# Designing a nanobody against a CGNR zinc finger protein

The site on this target, a zinc finger CGNR domain-containing protein from Hyphomicrobiales, posed a problem of mixed charge. Acidic and basic side chains lay close together across helices and loops, with little nonpolar surface between them. A binder had to cover that surface while offering partners to the charges it buried. All structures and binding effects described here were computed, and none was measured.

Target sequence: MADETSAKHRAPRRRDWRFLFRSDSLALNFTATVAGPRPRPDGKDRLSEPALLDRWFCEAQLPPLAHEVSERGLEKAKALRESIFRVAVSGLKTTTVSPDDVEHINSAARAGVAPLRLGPDGQSAIPPDESTLDELLGLIARDAIDVFSGPYRDRIRKCGSPKCQVLFVDRSRAGNRRWCAMSPCGDQASARAYRKRKKATVQEQL

Starting nanobody: QVQLQESGGGLVQAGGSLRLSCAASGSTSSIELMGWYRQAPGKQREFVAISGKKRPSYAGSVKGRFTISRDNAKNTVYLQMNSLEPEDTAVYYCNVLHNGEDYWGQGTQVTVSA

Folding the sequences together gives this model.
């Protein structure tokens, strides 16, 4: 990351302000809207304004919202996000899941269901022209239920990069995926491991 | 590929106004979002405003003072900034979302003197 003095008058890099979609799950992509280490609340929440939730839905390729997201709507969305995150982490740590978080996910899954439509060729779905916030949060909650109860439930991983911490579903054949993406997370981890080995070698020579 | 060119920045006294422009060129059919972000020295980039398919949206700190608009025929987005305060001083970046990809301008400096 460039320091603050070197960033003046520079164009932002492509990754400087991006939502991440590296989790192989709509619901886990939603939890990635908090950047960086997470059990502590010092991660950066990329959903800092209601308009950014609207933008996240657009980047997630979901139908446009019918109405502006209110501050209360943003808080509702963030609360669901955190319930999904806590349930995912409970699975990682083999710890007791919160019944309140489970009920929150189930309630969101019930609260909004957009009708599905089949196209005239009989082979495609017609997306709705617009959706309510409850319908989009419902899609996210149902994706969480599918992931947590499905064949990959034991393959929810936390990215191996200390600065990243994104949760993802490892759908690889070998079941040994360590990073949410090779670039940058895998590459940074390899560079860090190299520097650590080099530092240890120098200390042995002193 | 989309290329962006911002203009309209400059120096203004507190209480004054500026209008920023950002023209998009290249493969610009069906642009999903156009918007503005800003970055002050020593701070992280922050959201300012977007013009989506149905409605504009604003950061709380600028709502009521700034107005985003777009001219789809010219693929241009504007930011009218009124009642400027020194804390609005930043490099302002145009952003376009097109086919799921973010595109960013080079930035234009806005400086608000007390």
């Amino acid at each position: 990351m460039a320091d603050e003095t070197s960033a003046k008058h520079r164009a932002p890099r492509r990754r400087d302000w991006r939502f991440l979609f590296r989790s192989d799950s709509l619901a886990l992509n939603f939890t990635a809207t908090v950047a960086g280490p997470r059990p502590r609340p010092d991660g950066k929440d990329r959903l800092s304004e209601p308009a950014l939730l609207d933008r996240w839905f657009c980047e997630a390729q979901l139908p446009p919202l019918a109405h502006e997201v209110s501050e209360r709507g943003l808080e509702k969305a963030k609360a669901l996000r955190e319930s999904i995150f806590r349930v995912a982490v409970s699975g990682l740590k083999t710890t007791t899941v919160s019944p309140d978080d489970v009920e929150h996910i189930n309630s969101a899954a019930r609260a909004g269901v957009a009708p599905l439509r089949l196209g005239p060729d009989g082979q495609s779905a017609i997306p709705p022209d617009e959706s309510t916030l409850d319908e989009l949060l419902g899609l996210i909650a149902r994706d969480a239920i599918d992931v947590f109860s499905g064949p990959y439930r034991d393959r929810i991983r936390k990215c191996g990069s200390p600065k990243c911490q994104v949760l993802f579903v490892d759908r690889s054949r070998a079941g040994n995926r360590r990073w949410c993406a090779m670039s940058p997370c895998g590459d940074q981890a390899s560079a860090r491991a190299y520097r650590k080995r080099k530092k240890a070698t120098v200390q042995e020579q002193l | 590929q989309v290329q962006l060119q911002e203009s309209g920045g400059g120096l203004v006294q507190a209480g004054g106004s500026l209008r920023l422009s950002c023209a998009a060129s290249g493969s610009t059919s069906s642009i999903e979002l156009m918007g503005w972000y800003r970055q002050a020295p020593g701070k992280q980039r922050e959201f300012v405003a977007i013009s989506g398919k149905k409605r504009p949206s604003y950061a709380g700190s600028v709502k009521g003072r700034f107005t985003i608009s777009r001219d789809n025929a010219k693929n241009t987005v504007y930011l009218q900034m009124n009642s400027l305060e020194p804390e609005d001083t930043a490099v302002y970046y145009c952003n376009v979302l097109h086919n799921g990809e973010d595109y960013w301008g080079q930035g234009t400096q806005v400086t608000v003197s007390a």

Residues are numbered sequentially along each chain, without an antibody numbering scheme. A script chose the substitutions, applying each set to the best design so far, called the working design. Both chains had an Arg55 at the interface.

## 1. Positions 54 and 102

The effect of methionine in place of Lys54 and glutamate in place of Asp102 was predicted to be stronger binding. In CDR2, the lysine's salt bridge to target Glu130 gave way to nonpolar contact with target Cys58. In CDR3, the longer glutamate kept the salt bridge to target Arg55 and remained near the like-charged target Glu59. Binder Ile50 gained contact with that arginine, while binder Trp104 left target Trp17. Neither substitution could be credited alone, and both entered the working design.

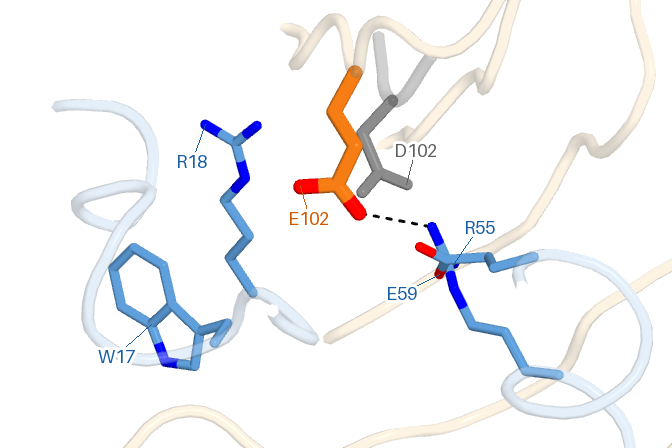
Glutamate (orange) in place of Asp102 (gray), with target Trp17, Arg18, Arg55 and Glu59 (blue). Here and below, any dashes link polar atoms that lie close in one sampled model; the discussion ignores those that don't recur across predictions.

## 2. Position 32

The binder was changed by glutamine in place of Glu32, and predicted binding was impaired. This CDR1 glutamate had made no steady contact, and the glutamine only grazed target Cys58. The binder shifted, and its Arg55 gained a salt bridge to target Asp54. These contacts did not explain the loss, although removing a negative charge may have mattered against an arginine-rich target. Glu32 stayed.

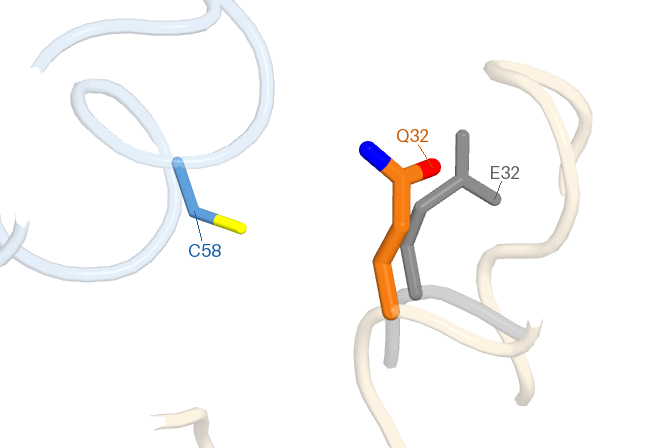
Glutamine in place of Glu32, with target Cys58.

## 3. Positions 33, 55 and 57

Phenylalanine in place of Leu33, tryptophan in place of Arg55 and alanine in place of Ser57 were predicted to impair binding severely. The variant could not be placed reliably on the target, so only the old contacts offered clues.

Leu33, in CDR1, had rested against target Arg55 and Cys58. In CDR2, binder Arg55 had hydrogen-bonded to the backbone of target Leu65, Ala66 and His67, while Ser57 had touched target Ala51 and hydrogen-bonded to target Asp54. Tryptophan cannot reproduce arginine's spread of hydrogen-bond donors, and alanine has no hydroxyl. The set was dropped.

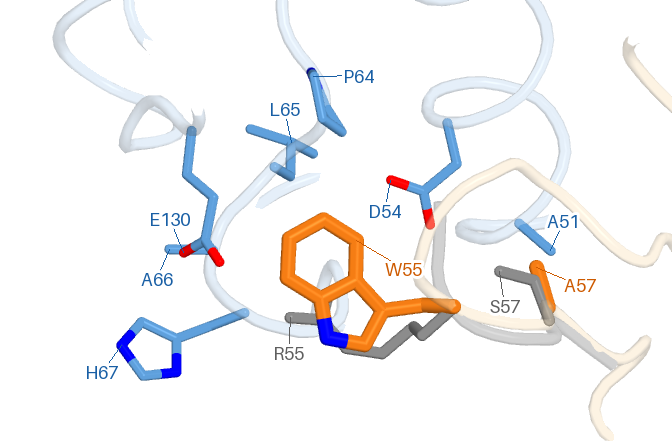
Tryptophan in place of Arg55 and alanine in place of Ser57, laid onto the earlier pose near target Asp54 and Leu65 to His67.

## 4. Positions 33, 54 and 55

For the variant with tyrosine in place of Leu33, tryptophan in place of Met54 and leucine in place of Arg55, the interface was predicted to bind far worse. No dependable pose emerged. Large rings replaced the side chains that had touched target Cys58, and leucine offered no side-chain donors to the target's loop backbone. Crowding and lost hydrogen bonds were both plausible causes. The working design stood.

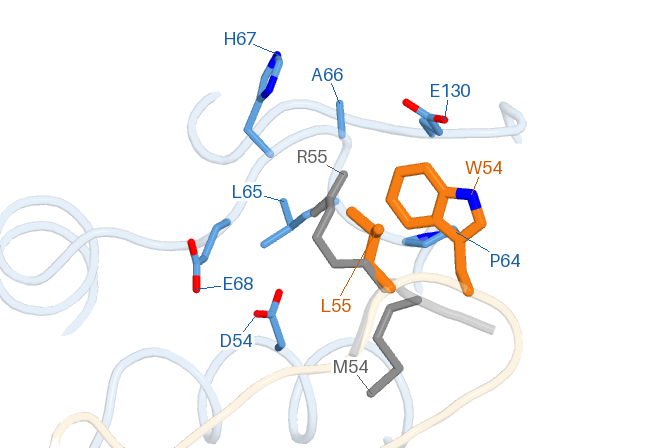
Tryptophan in place of Met54 and leucine in place of Arg55, laid onto the earlier pose near target Pro64 to Glu68.

## 5. Positions 55, 57 and 102

With leucine in place of Arg55, valine in place of Ser57 and glutamine in place of Glu102, the modelled complex seemed much more loosely bound. Its geometry was uncertain. The substitutions removed the groups that had bonded to the target's loop backbone and Asp54, along with the charge paired with target Arg55. Their separate costs were unknown, and none was kept.

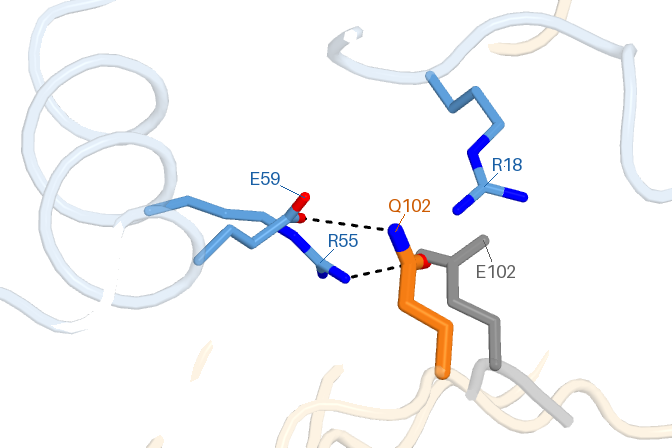
Glutamine in place of Glu102, with target Arg18, Arg55 and Glu59.

## 6. Position 57

The predicted affinity of the variant with tyrosine in place of Ser57 came out far behind the working design's. Tyrosine still hydrogen-bonded to target Asp54 and lay against target Ala51, Asp54 and Glu68. However, the binder moved, and its framework Gly60 lost a backbone hydrogen bond to target Glu49. This lone substitution suggested that a hydroxyl was not enough, and that a large ring fitted only by displacing the binder. Serine was retained.

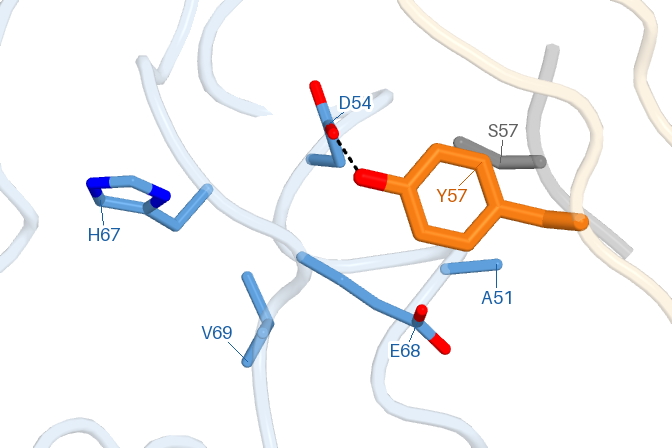
Tyrosine in place of Ser57, with target Ala51, Asp54 and Glu68.

## 7. Positions 32 and 54

The effect of glutamine in place of Glu32 and lysine in place of Met54 was predicted to be weaker binding. The glutamine brushed target Cys58 and Gln61. The lysine met target Pro64, giving up methionine's contact with Cys58 without recovering the salt bridge to target Glu130. The pose shifted, as it had in step 2, so the shared glutamine was the likelier cause. The pair was discarded.

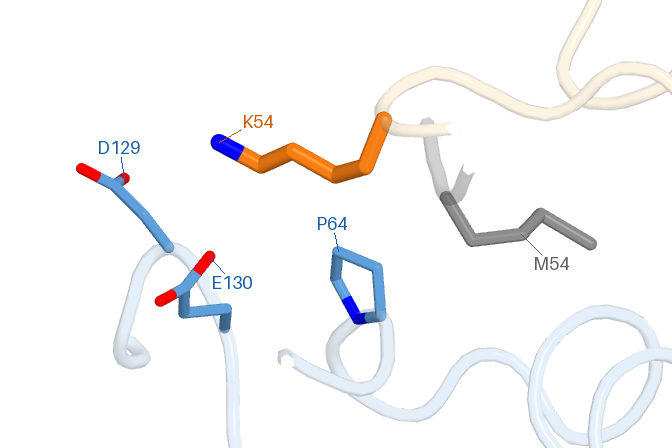
Lysine in place of Met54, with the old binder laid onto the new pose near target Pro64, Asp129 and Glu130.

## 8. Positions 33, 57 and 95

The binder received valine in place of Leu33, threonine in place of Ser57 and tryptophan in place of Asn95, and a large impairment of binding was predicted. No trustworthy placement was found. Asn95, in CDR3, had hydrogen-bonded to target Arg55, which Leu33 also touched. Tryptophan removed that acceptor and added bulk, while valine shortened the nonpolar cover. Either could have disturbed the arginine's surroundings, and threonine's branching might also have contributed. Nothing was carried forward.

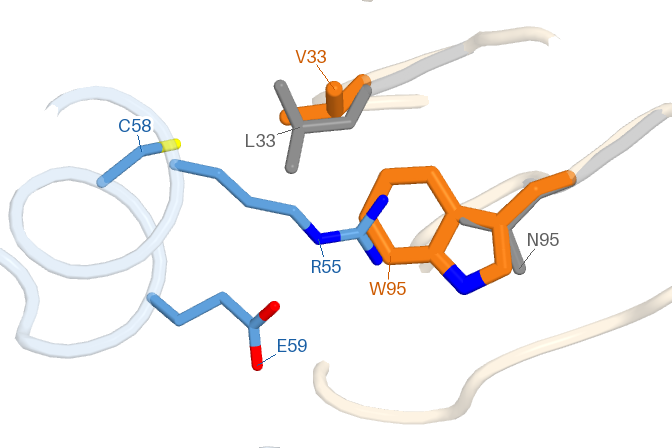
Valine in place of Leu33 and tryptophan in place of Asn95, laid onto the earlier pose near target Arg55, Cys58 and Glu59.

## 9. Positions 33 and 97

Glutamate in place of Leu33 and proline in place of Leu97 greatly weakened predicted binding. The glutamate formed a salt bridge with target Arg55 but also approached target Glu59. In CDR3, leucine's contact with Glu59 was exchanged for proline's with target Arg18. The binder shifted, breaking the hydrogen bond from its Tyr37 to target Arg55 and the contact of its Phe47 with target Ala51. The new ion pair apparently could not offset these disruptions, and both leucines stayed.

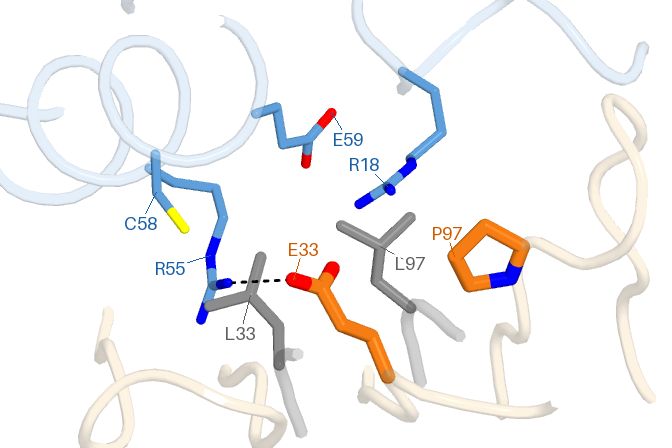
Glutamate in place of Leu33 and proline in place of Leu97, with target Arg18, Arg55, Cys58 and Glu59.

## 10. Positions 50, 55 and 58

For the variant with glutamate in place of Ile50, serine in place of Arg55 and arginine in place of Tyr58, the computed interface bound far worse. Its position on the target was unresolved. Of these CDR2 residues, Ile50 had lain against target Arg55, and Tyr58 had only skimmed target Ala51. Serine was probably too short to reach the loop backbone that binder Arg55 had held, though the two new charges were also suspects. The working design was unchanged.

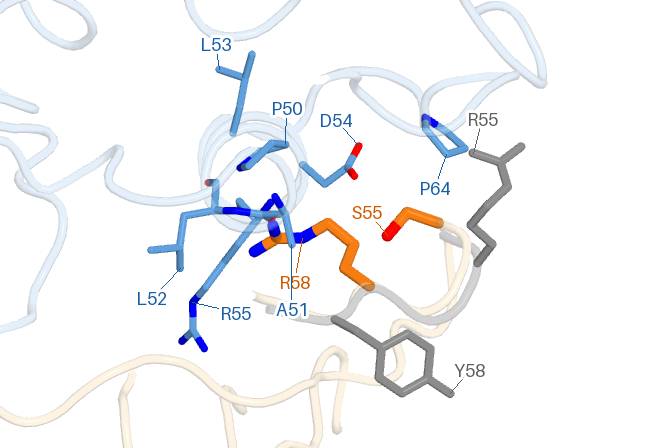
Serine in place of Arg55 and arginine in place of Tyr58, laid onto the earlier pose near target Pro50 to Arg55.

## 11. Positions 30, 52 and 54

With asparagine in place of Ser30, leucine in place of Gly52 and lysine in place of Met54, the modelled complex seemed more tightly bound. Position 30, in CDR1, made no steady contact before or after. Leucine gave CDR2 a side chain against target Asp54 and Cys58, where glycine had made no lasting contact, and the lysine again met target Pro64.

Binder Arg55 gained a salt bridge to target Asp54, but that had also appeared in steps 2, 6 and 7 and so did not ensure improvement. The leucine's added packing was a plausible, unisolated explanation. All three substitutions were carried forward.

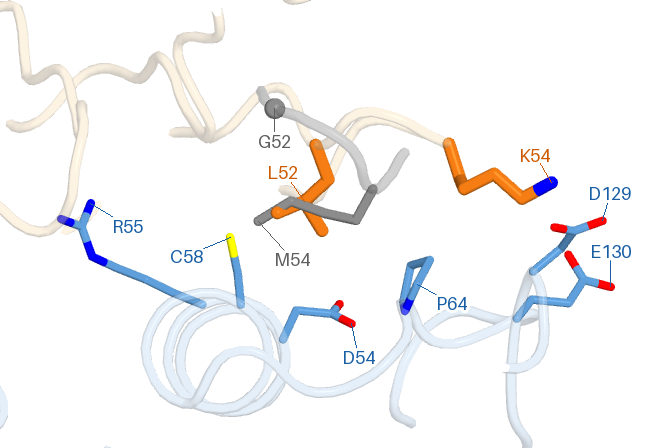
Lysine in place of Met54 and leucine in place of Gly52, with target Asp54, Cys58 and Pro64.

## 12. Position 56

The predicted affinity of the variant with glycine in place of Pro56 came out ahead of the working design's. Proline had only grazed target Glu68, and glycine made no steady contact, so the effect appeared indirect. Binder Ile50 and Ser57 settled against target Asp54, and binder Tyr37 against target Arg55. Meanwhile, binder Leu52, Lys54 and Ser57 left target Cys58, Pro64 and Ala51, respectively. Freeing the backbone from proline's ring may have let CDR2 fit more closely around Asp54. The glycine was kept.

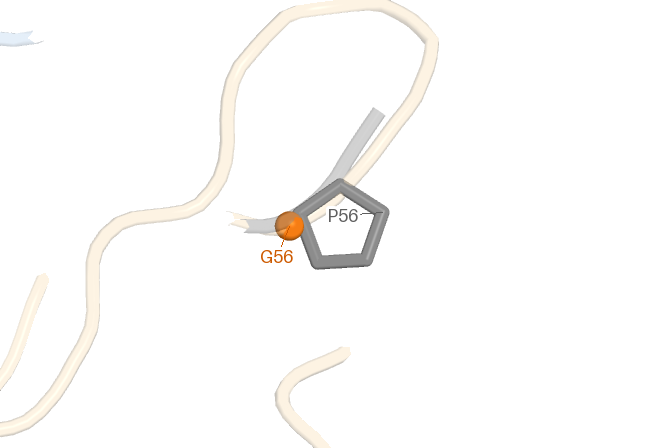
Glycine in place of Pro56, with no target residue close enough to be drawn.

## 13. Positions 33 and 58

The effect of tyrosine in place of Leu33 and glutamate in place of Tyr58 was predicted to be much weaker binding. The new tyrosine preserved leucine's contacts and added hydrogen bonds to target Arg55 and Glu59, while the glutamate only brushed target Ala51. However, binder Ile50 and Ser57 lost their hold on target Asp54, and the serine bonded to target Glu68 instead. The ring's bulk or the added acid near an acidic patch could have been responsible. Both were rejected.

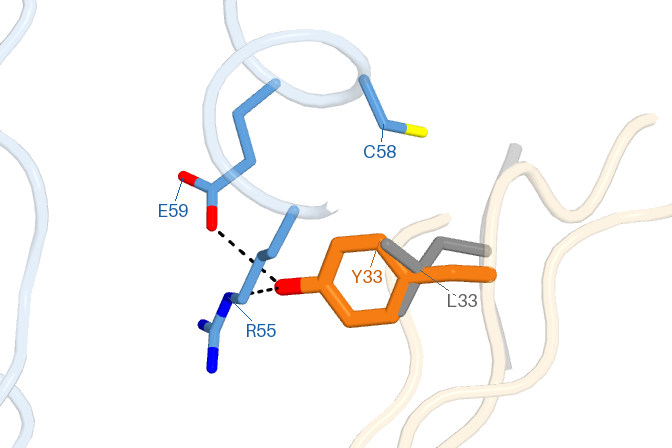
Tyrosine in place of Leu33, with target Arg55, Cys58 and Glu59.

## 14. Positions 57, 59 and 102

The binder was changed by arginine in place of Ser57, proline in place of Ala59 and tyrosine in place of Glu102, with severe impairment of binding predicted. The arginine formed a salt bridge with target Asp54, and the proline, in CDR2, pressed against target Glu49. Tyrosine hydrogen-bonded to target Glu59 and the backbone of target Phe19, but forfeited glutamate's salt bridges to target Arg14 and Arg55. The pose shifted, and binder Arg55 lost its bonds to target Asp54 and the His67 backbone. The new contacts seemed a poor exchange, and the set was dropped.

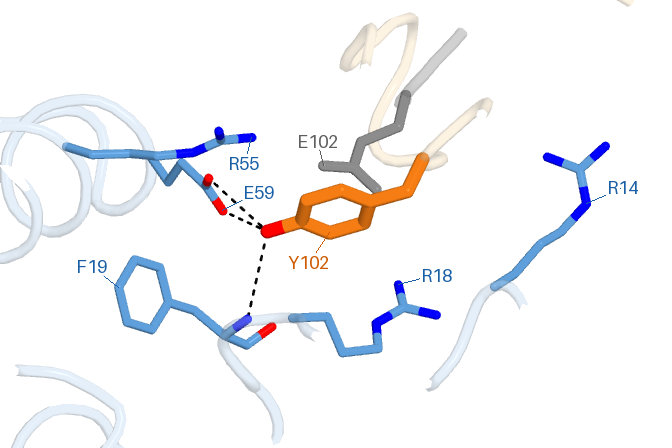
Tyrosine in place of Glu102, with target Arg14, Arg18, Phe19, Arg55 and Glu59.

## 15. Positions 55, 57 and 102

Proline in place of Arg55, arginine in place of Ser57 and aspartate in place of Glu102 were predicted to impair binding greatly. Proline made no steady contact in the shifted pose. The new arginine took over the salt bridge to target Asp54 but did not replace the hydrogen bonds to the loop backbone. The shorter aspartate still paired with target Arg55 but no longer with target Arg14. Keeping similar charges nearby was apparently insufficient, and none of these substitutions was kept.

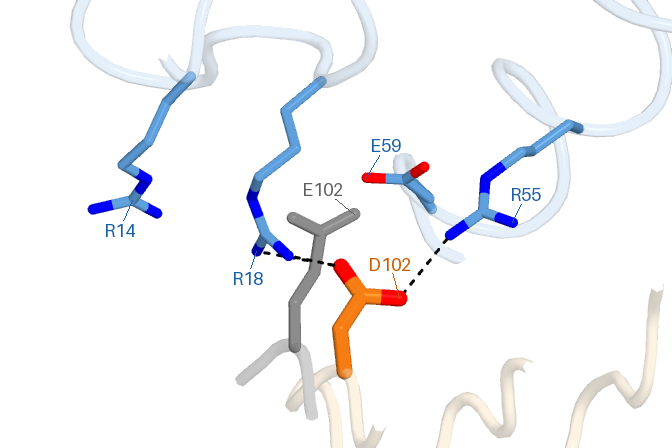
Aspartate in place of Glu102, with target Arg14, Arg18, Arg55 and Glu59.

## The resulting design

The best design overall came from step 12. It differed from the start by Asn30, Leu52, Gly56 and Glu102, with position 54 back at lysine. It was predicted to bind far better than the starting nanobody, through a confidently modelled interface.

Final sequence: QVQLQESGGGLVQAGGSLRLSCAASGSTSNIELMGWYRQAPGKQREFVAISLKKRGSYAGSVKGRFTISRDNAKNTVYLQMNSLEPEDTAVYYCNVLHNGEEYWGQGTQVTVSA

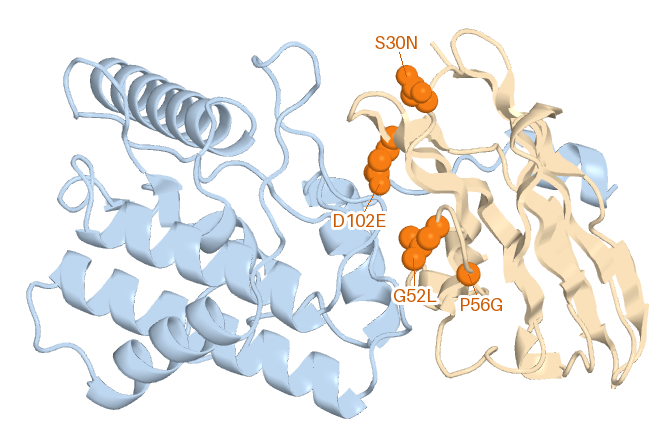
The whole final complex, with the target in pale blue, the binder in pale orange and side chains that differ from the start as orange spheres.

## What the predictions favored

The predictions favored a binder that surrounded the neighboring target residues Asp54 and Arg55. Asp54 took nonpolar cover from binder Ile50 and Leu52, a hydrogen bond from the small Ser57 and a salt bridge from binder Arg55, with a flexible glycine at binder position 56. That arginine also held the backbone of target Leu65 and His67. Every variant lacking it fared far worse, although each carried other substitutions.

Target Arg55 was best served by aliphatic side chains at binder positions 33 and 50, hydrogen-bond partners at Tyr37 and Asn95, and an acid at 102, where glutamate could also reach target Arg14. Binder Leu97 covered target Glu59. The framework completed the interface, notably Phe47 against target Ala51 and Leu52, Arg45 along the target's N-terminal loop, Gly60 bonded to target Glu49 and Lys63 paired with target Glu68.

The clearest things to avoid were a bulky ring at binder position 57 and glutamine at 32. Combined substitutions also argued, less directly, against replacing the binder's Leu33 or Arg55 or removing its charge at 102. Added hydrogen bonds and salt bridges were not favored when they came at the expense of the fit around target Asp54 and Arg55.